# A nanobody against small, acid-soluble spore protein I

The starting design was a 121-residue nanobody (VHH) set against small, acid-soluble spore protein I from Bacillales.

Target sequence: MNISDLDLRAAIMHNMHGSSKEDVRHTIVDAISSREEKTLPGLGVLFELVWQQANEQEKEKMIEAIYQQVQ

Starting nanobody: DVQLQESGGGSVQAGGSLTLSCTASGLPVGILLMGWYRQAPGKERELIATIANDRTTNYKDSVQGRFIITRDNTGDNTKSTVTLQMNRLKPEDTAVYYCNTLHVVLGRETWGQGTRVTVSS

Predicted complex (target, then binder):
């Protein structure tokens, strides 16, 4: 068992269970402002959580926003 | 920054028990996956046990059933102490044991200085 064998989705869920909104905010801001590649998988899991709870209208807004940024 | 304070360790005869302790502080500790690695002489460092904030554990097969990891957080989430109870120790458990924390979103690790455990025949 080593770090490459970690289930990141499970690790995030088990560690962030019960986190305050302020902790979530601080985590996101720190990850983005760090500009470090190693934060990208964790941010990806957080995005996945939002996507899975979004309805079709919310998903379309997310798609449009991303599309506009990658033109 | 995360600060780690390790304690425990020492020498014991085979069949004996030891307890290792590690306290993490310096940021909200709930986001930290915590655990231990060990490194025997001439071997690679290996992950042996982890514990998440909700107390979910994982163990390497070679220690499962013999080692028990537990976690206690202060009520304000500023400190977390993990404890590794090592039972039925074998000479093969002789190693330096390193406390490790992983910020599960940032991917940032912090390592303890290491605690020597010697198990004699």
């Amino acid at each position: 068992m080593n770090i490459s064998d970690l289930d990141l989705r499970a690790a995030i869920m088990h560690n962030m269970h019960g986190s305050s909104k302020e902790d979530v905010r601080h985590t996101i801001v720190d990850a983005i402002s760090s500009r470090e590649e190693k934060t990208l998988p964790g941010l990806g899991v957080l995005f996945e959580l939002v996507w899975q709870q979004a309805n079709e209208q919310e998903k379309e807004k997310m798609i449009e926003a991303i599309y506009q940024q990658v033109q | 920054d995360v600060q780690l304070q390790e304690s425990g360790g020492g020498s014991v005869q085979a069949g004996g028990s030891l307890t290792l302790s590690c306290t993490a502080s310096g940021l909200p500790v709930g986001i930290l996956l915590m655990g231990w690695y060990r490194q025997a002489p001439g071997k690679e460092r290996e992950l042996i046990a982890t514990i998440a904030n909700d107390r979910t554990t994982n163990y390497k097969d070679s220690v499962q059933g013999r080692f028990i990891i537990t976690r206690d957080n202060t009520g304000d989430n500023t400190k977390s102490t993990v404890t590794l109870q090592m039972n039925r120790l074998k000479p093969e458990d002789t190693a330096v044991y390193y406390c490790n924390t992983l910020h599960v979103v940032l991917g940032r690790e912090t390592w303890g200085q290491g605690t020597r455990v010697t198990v004699s025949s």

Residues are numbered sequentially along each chain, without an antibody numbering scheme. All structures and binding changes were computed, and none was checked by measurement.

In the starting model, CDR2 gathered around the target's His14 and Asn15, with the binder's Asp54 and Thr56 hydrogen bonding to His14. In CDR1, Ile31 rested against target Met16, while Leu33 met Leu6 and made a backbone hydrogen bond to Asn15. CDR3 laid Val104, Val105 and Leu106 across a largely helical surface, and its Arg108 formed a salt bridge with target Glu36, close to the like charge of Lys38. Framework Leu47 touched the target's N-terminus.

## Step 1: Leu33Val + Leu106Phe

Leu33Val + Leu106Phe was predicted to be strongly deleterious. Binder Leu33 had reached target Leu6, and Leu106 had lain against Asp30 and Ala31. The variant could not be placed reliably, leaving its contacts unknown. Valine may have been too short or phenylalanine too bulky, and the starting design was kept.

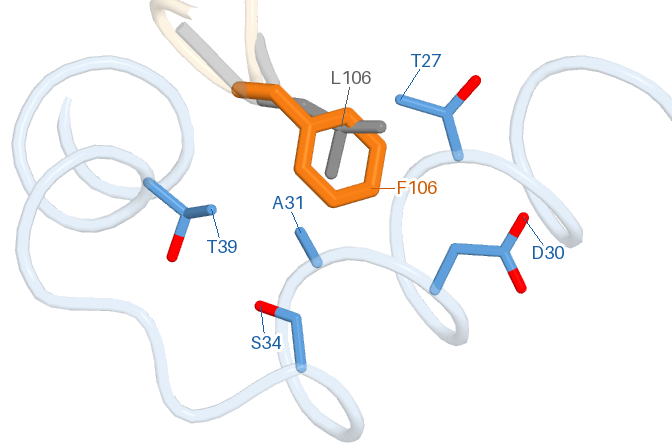
Leu106Phe with target Thr27, Asp30, Ala31, Ser34 and Thr39; in the close-ups, old side chains are gray, new ones orange and target residues blue. These views use one predicted model apiece and draw its polar contacts as dashes; the text counts only contacts that most of the models share.

## Step 2: Gly30Arg + Gly107Leu

Gly30Arg + Gly107Leu was predicted to be neutral. Both glycines had only grazed the target. Arg30 in CDR1 now met target Ser19 and formed a salt bridge with Asp23, and Leu107 in CDR3 reached Ile3 and Lys38. However, binder Leu33 lost its backbone hydrogen bond to Asn15, which may have offset these gains. Neither mutation was carried forward.

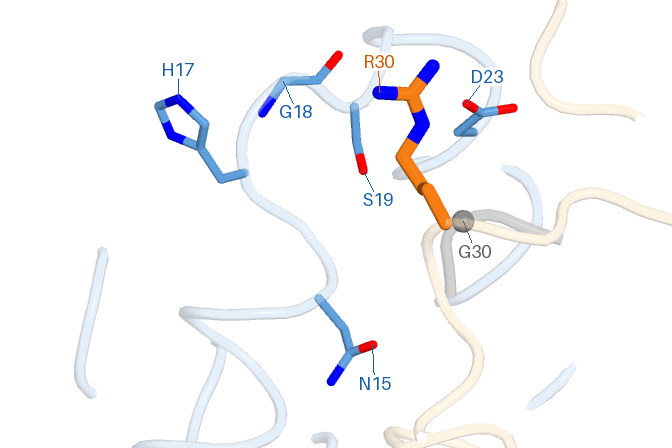
Gly30Arg with target Asn15, His17, Gly18, Ser19 and Asp23.

## Step 3: Leu32Tyr + Leu33Ile + Leu106His

With Leu32Tyr + Leu33Ile + Leu106His, the nanobody was predicted to bind worse. Leu32 had only brushed target Asn15, whereas Leu33 and Leu106 had made firmer contacts. No dependable arrangement of the complex emerged, so the loss could not be traced to any one mutation. All were dropped.

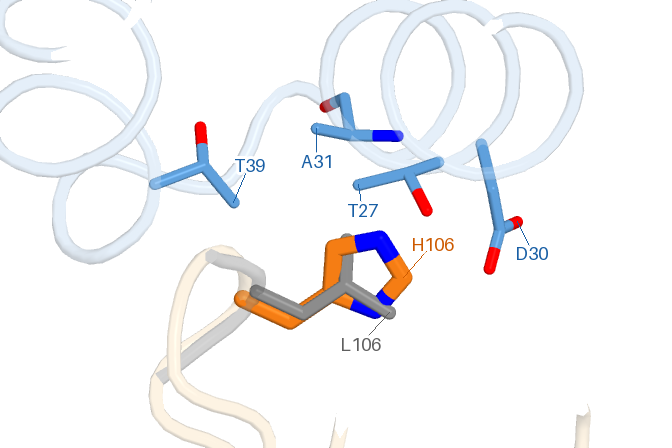
Leu106His with target Thr27, Asp30, Ala31 and Thr39.

## Step 4: Ile31His + Val105Asp

Ile31His + Val105Asp was predicted to be harmful. Binder Ile31 had covered target Met16, and Val105 had sat among Ile12, Thr27, Gly42 and Leu46. The variant's placement was uncertain, but both mutations put polar groups at mostly nonpolar sites. Stripping water from an aspartate there would probably be costly. The pair was discarded.

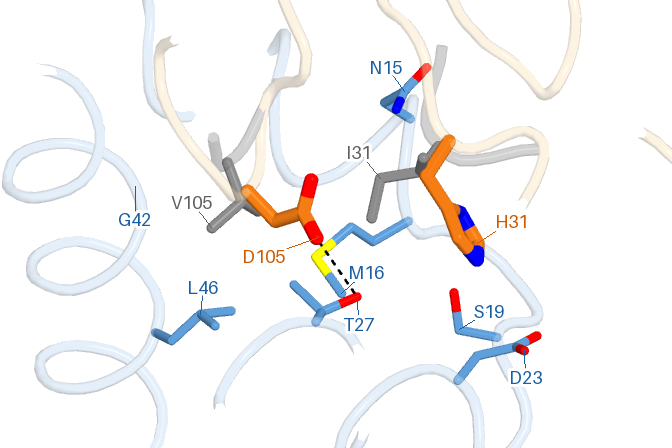
Val105Asp and Ile31His with target Asn15, Met16, Ser19, Asp23, Thr27, Gly42 and Leu46.

## Step 5: Asp54Ala

Asp54Ala alone was predicted to make binding much weaker. This CDR2 aspartate had lain against target His14, hydrogen bonding to it both backbone to backbone and through a side chain. With alanine, the model found no convincing fit. Since alanine keeps the backbone groups, the carboxylate probably mattered, either for holding the histidine or for shaping the loop. Asp54 stayed.

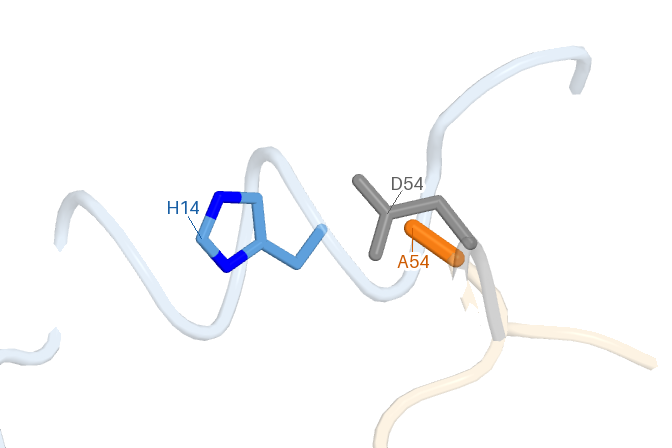
Asp54Ala with target His14.

## Step 6: Asp54Pro + Gly107Ala

Asp54Pro + Gly107Ala was predicted to be very harmful. Proline removed both the carboxylate and the backbone NH beside target His14, while alanine added a methyl group near Lys38. The complex was too uncertain to inspect. Step 5 made position 54 the likelier cause, and neither mutation was kept.

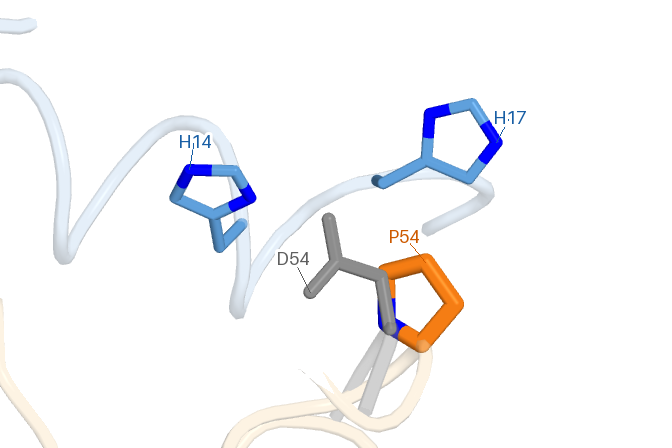
Asp54Pro with target His14 and His17.

## Step 7: Thr56Asn + His103Ile

The modelled interface deteriorated with Thr56Asn + His103Ile. Binder Thr56 had touched and hydrogen bonded to target His14, while His103 in CDR3 had only skimmed Thr27. Without a trustworthy placement for the variant, the contacts did not explain the loss. The starting design remained the best design so far.

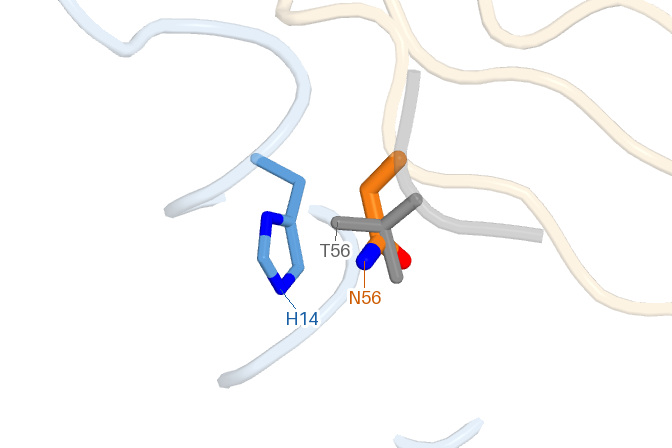
Thr56Asn with target His14.

## Step 8: Asp54Phe

With Asp54Phe, the nanobody was predicted to bind far worse. An aromatic ring can stack on a histidine, but the model settled on no such arrangement with target His14. As with alanine, losing the small polar side chain was a plausible cause, and added bulk did not compensate. The mutation was dropped.

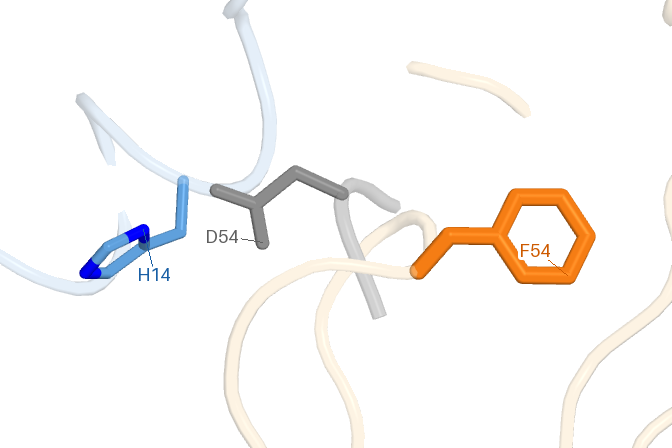
Asp54Phe with target His14, the variant laid onto the earlier design's pose.

## Step 9: Asp54Tyr + Leu106His

Asp54Tyr + Leu106His was predicted to be strongly deleterious. It disturbed both the CDR2 hold on target His14 and the CDR3 contact with Asp30 and Ala31, and no reliable complex resulted. Tyrosine can hydrogen bond, but its hydroxyl lies much farther out than an aspartate's oxygens. Either mutation could have contributed, and both were discarded.

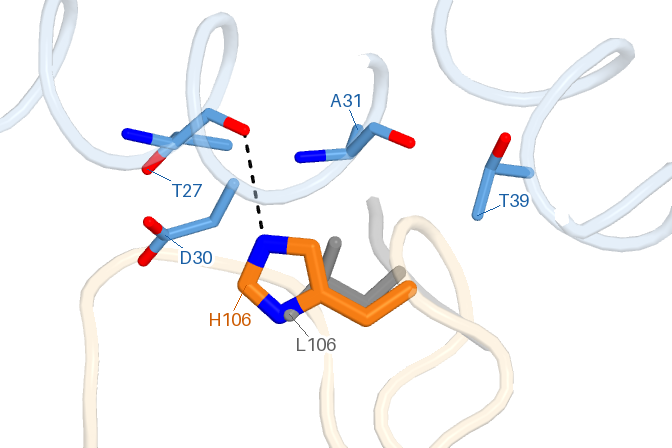
Leu106His with target Thr27, Asp30, Ala31 and Thr39.

## Step 10: Asp54Trp + Val104Thr

For Asp54Trp + Val104Thr, predicted binding was much weaker. Binder Val104 had nestled against target Ala11, Ile12 and Asn15, and threonine offered a similar shape with a hydroxyl in place of a methyl. The variant's position was unresolved. Losing Asp54 could have accounted for the result, so little was learned about position 104, and neither mutation was kept.

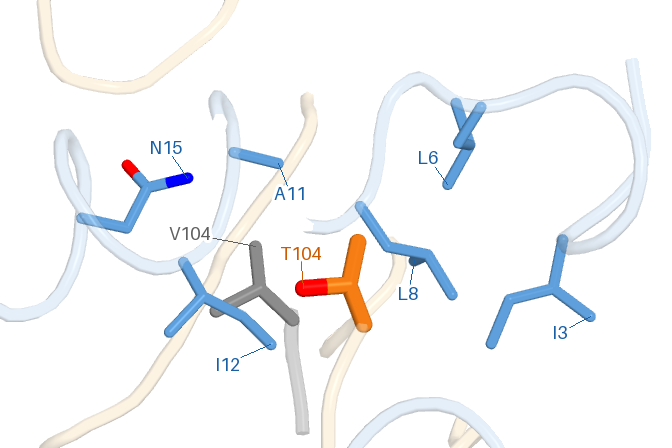
Val104Thr with target Ile3, Leu6, Leu8, Ala11, Ile12 and Asn15.

## Step 11: Leu32Pro

Leu32Pro was predicted to be beneficial. Like the leucine, the proline only brushed target Asn15, but nearby binder Val29 gained contact with Asp23. The effect was therefore probably indirect, perhaps a shift in CDR1 that suited this version of the interface. The variant became the best design so far.

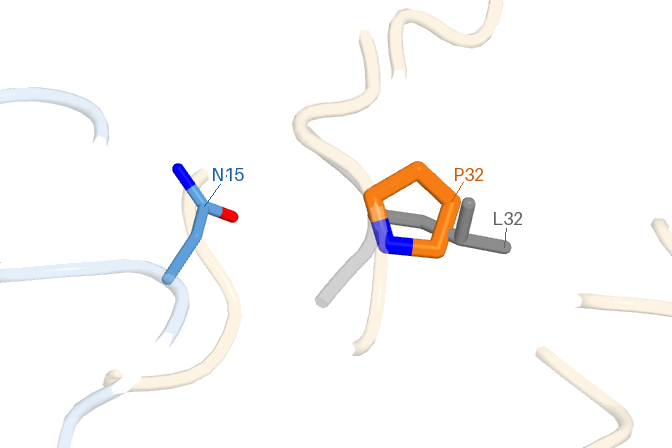
Leu32Pro with target Asn15.

## Step 12: Leu33Ile + Thr56His + Gly107Arg

Adding Leu33Ile + Thr56His + Gly107Arg gave a design predicted to bind more tightly. Ile33 traded close contact with target Asn15 for Ile3, while keeping the backbone hydrogen bond to Asn15. His56 stayed against His14 without threonine's hydrogen bond. Where glycine had made only glancing contact, Arg107 lay along target Ser4 and Lys38, hydrogen bonding to the Ser4 backbone and, through its own backbone, to Lys38.

Framework Tyr37 also moved from target Met1 to Asn2 and Ile3, hydrogen bonding to the Ile3 backbone, and binder Arg108 lost its salt bridge with Glu36. A better hold on the target's N-terminal stretch may explain the gain, though no mutation was tested alone. All three were carried forward.

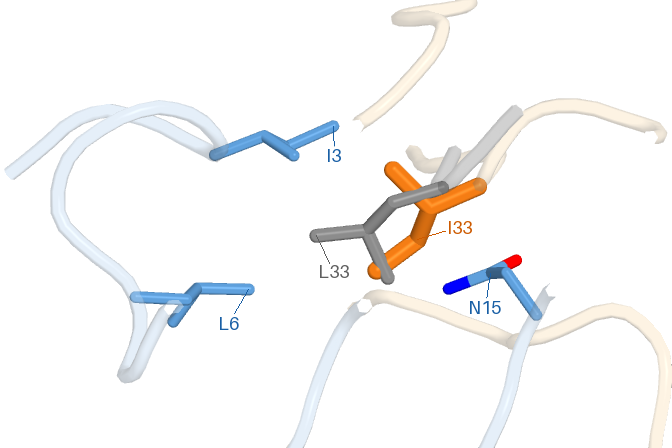
Leu33Ile with target Ile3, Leu6 and Asn15.

## Step 13: Pro32Leu + Arg108His

Pro32Leu + Arg108His was predicted to be helpful. Arg108 had been left skimming target Asp30 and Ser34, whereas His108 hydrogen bonded to Glu36. A mostly uncharged histidine may suit a site with both Glu36 and Lys38 nearby. The restored Leu32 still only grazed Asn15.

Elsewhere, binder Leu47 gained contact with target Met1, while Val29 left Asp23, Tyr37 loosened against Ile3, and Ile33 lost its hydrogen bond to Asn15. The mutations' separate effects were unknown, but proline was evidently dispensable in this setting. Both were kept.

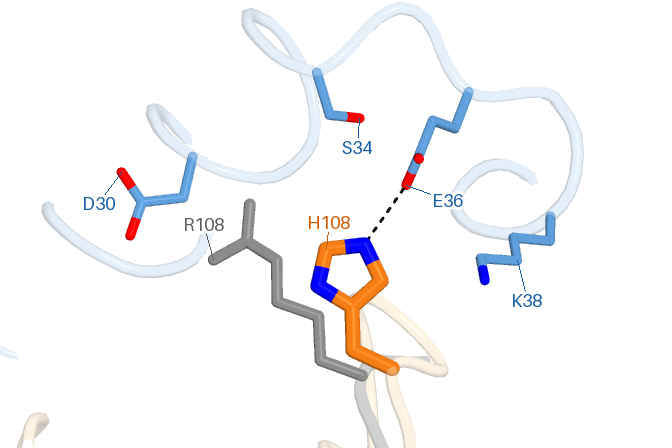
Arg108His with target Asp30, Ser34, Glu36 and Lys38.

## Step 14: Met34Leu + His56Leu + His108Asp

With Met34Leu + His56Leu + His108Asp, the modelled interface deteriorated sharply. Leu34 stayed at the fringe of target Ile3, and Leu56 still touched His14. Asp108 gained a salt bridge with Lys38 but replaced the hydrogen bond to Glu36 with a close approach of like charges. That repulsion was a plausible cause, although the leucines could also have contributed. None was retained.

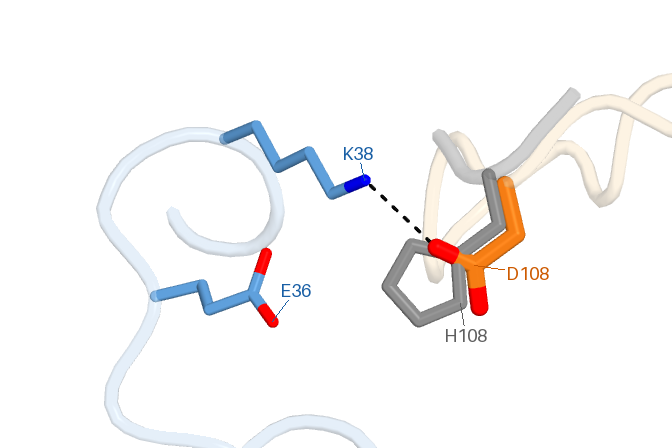
His108Asp with target Glu36 and Lys38.

## Step 15: Ile33Lys

Ile33Lys by itself was predicted to be highly deleterious. The binder's isoleucine had rested against target Ile3, and with lysine the nanobody could not be positioned with any assurance. A charged amine probably fitted poorly beside this hydrophobic patch. Ile33 stayed.

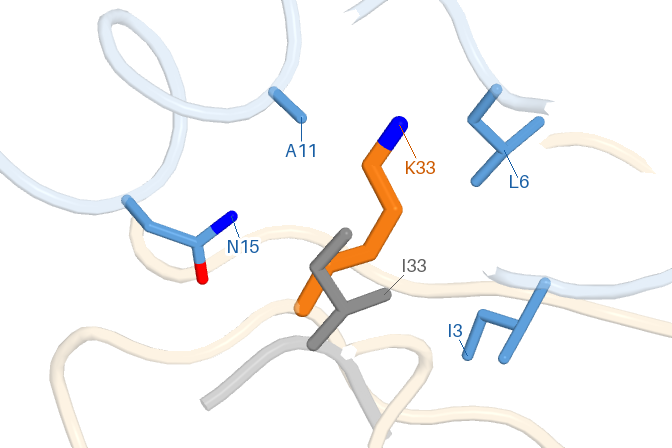
Ile33Lys with target Ile3, Leu6, Ala11 and Asn15, the variant laid onto the earlier design's pose.

## Step 16: His56Leu + Leu106Tyr

The His56Leu + Leu106Tyr variant was predicted to bind much more weakly. Leu56 remained against target His14, and Tyr106 extended beyond Asp30 and Ala31 to Ser34 and Thr39. Binder Arg107 and Glu109 picked up Leu8 and Ile3 respectively, but Val105 lost Ile12 and Leu47 lost Met1.

The larger ring may have nudged CDR3 out of its hydrophobic seat. However, His56Leu had also been part of the large drop in step 14, so it was equally suspect. Both mutations were dropped.

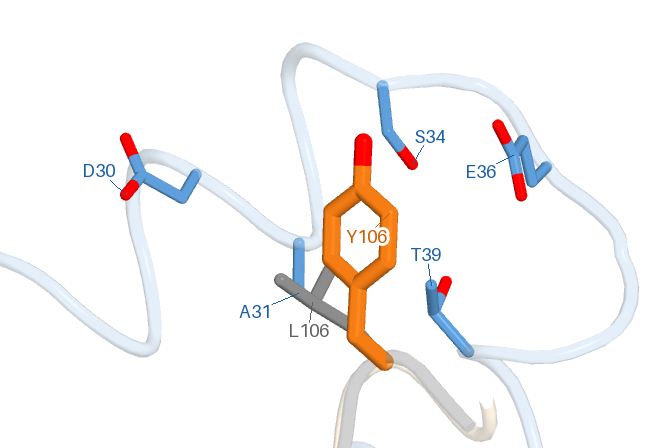
Leu106Tyr with target Asp30, Ala31, Ser34, Glu36 and Thr39.

## Step 17: Pro28Asn + Val105Ile

The modelled interface improved with Pro28Asn + Val105Ile. Asn28 in CDR1 settled against target Asp23, which proline had scarcely reached. Ile105 kept valine's contacts with Ile12, Thr27 and Gly42 and extended to Met16 and Leu46, suggesting that the pocket had room for another carbon. Binder Leu47 lost contact with Met1. Either mutation may have driven the gain, and both were carried forward.

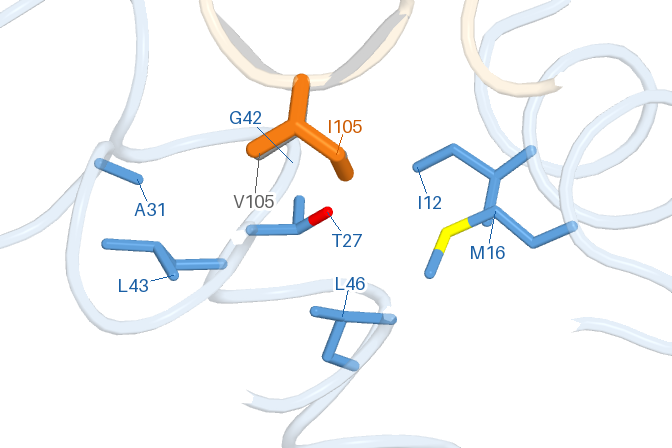
Val105Ile with target Ile12, Met16, Thr27, Ala31, Gly42, Leu43 and Leu46.

## The final design

The best design overall came from step 17 and differed from the start by Pro28Asn + Leu33Ile + Thr56His + Val105Ile + Gly107Arg + Arg108His. It was predicted to bind far better than the start, and its interface was modelled with confidence.

Final nanobody: DVQLQESGGGSVQAGGSLTLSCTASGLNVGILIMGWYRQAPGKERELIATIANDRHTNYKDSVQGRFIITRDNTGDNTKSTVTLQMNRLKPEDTAVYYCNTLHVILRHETWGQGTRVTVSS

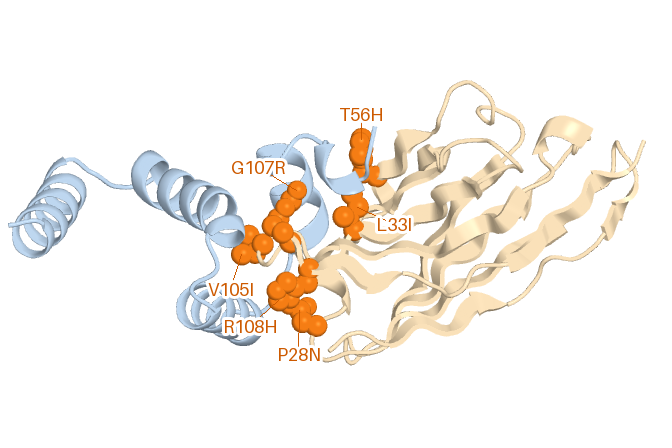
The final complex, with the target pale blue, the binder pale orange and side chains that differ from the start as orange spheres.

## What this target wants from a binder

The predictions favored aliphatic side chains on the target's helical surface: Val104 against Ala11 and Ile12, Ile105 among Ile12, Met16, Thr27, Gly42 and Leu46, Leu106 over Asp30 and Ala31, and Ile31 on Met16. At the target's N-terminal Ile3 and Leu6, they favored Ile33, supported by binder Tyr37, Leu47, Thr50 and Leu102.

The clearest polar preference was for Asp54 at target His14, flanked by Ala52 and His56, with Asn53 holding Asn15. Around the edge, the favored design had Arg107 reaching the Ser4 backbone, His108 bonding to Glu36, and Asn28 and framework Asn77 beside Asp23. Positions 28, 56, 105, 107 and 108 were only ever changed alongside others.

The predictions argued most directly against replacing Asp54 or putting lysine at 33. Less certainly, they disfavored aspartate at 105 or 108, leucine at 56, and aromatic rings at 106. Extra contacts or a new salt bridge did not ensure better predicted binding, and the designs that advanced all kept the His14 anchor and a hydrophobic stretch at positions 104 to 106.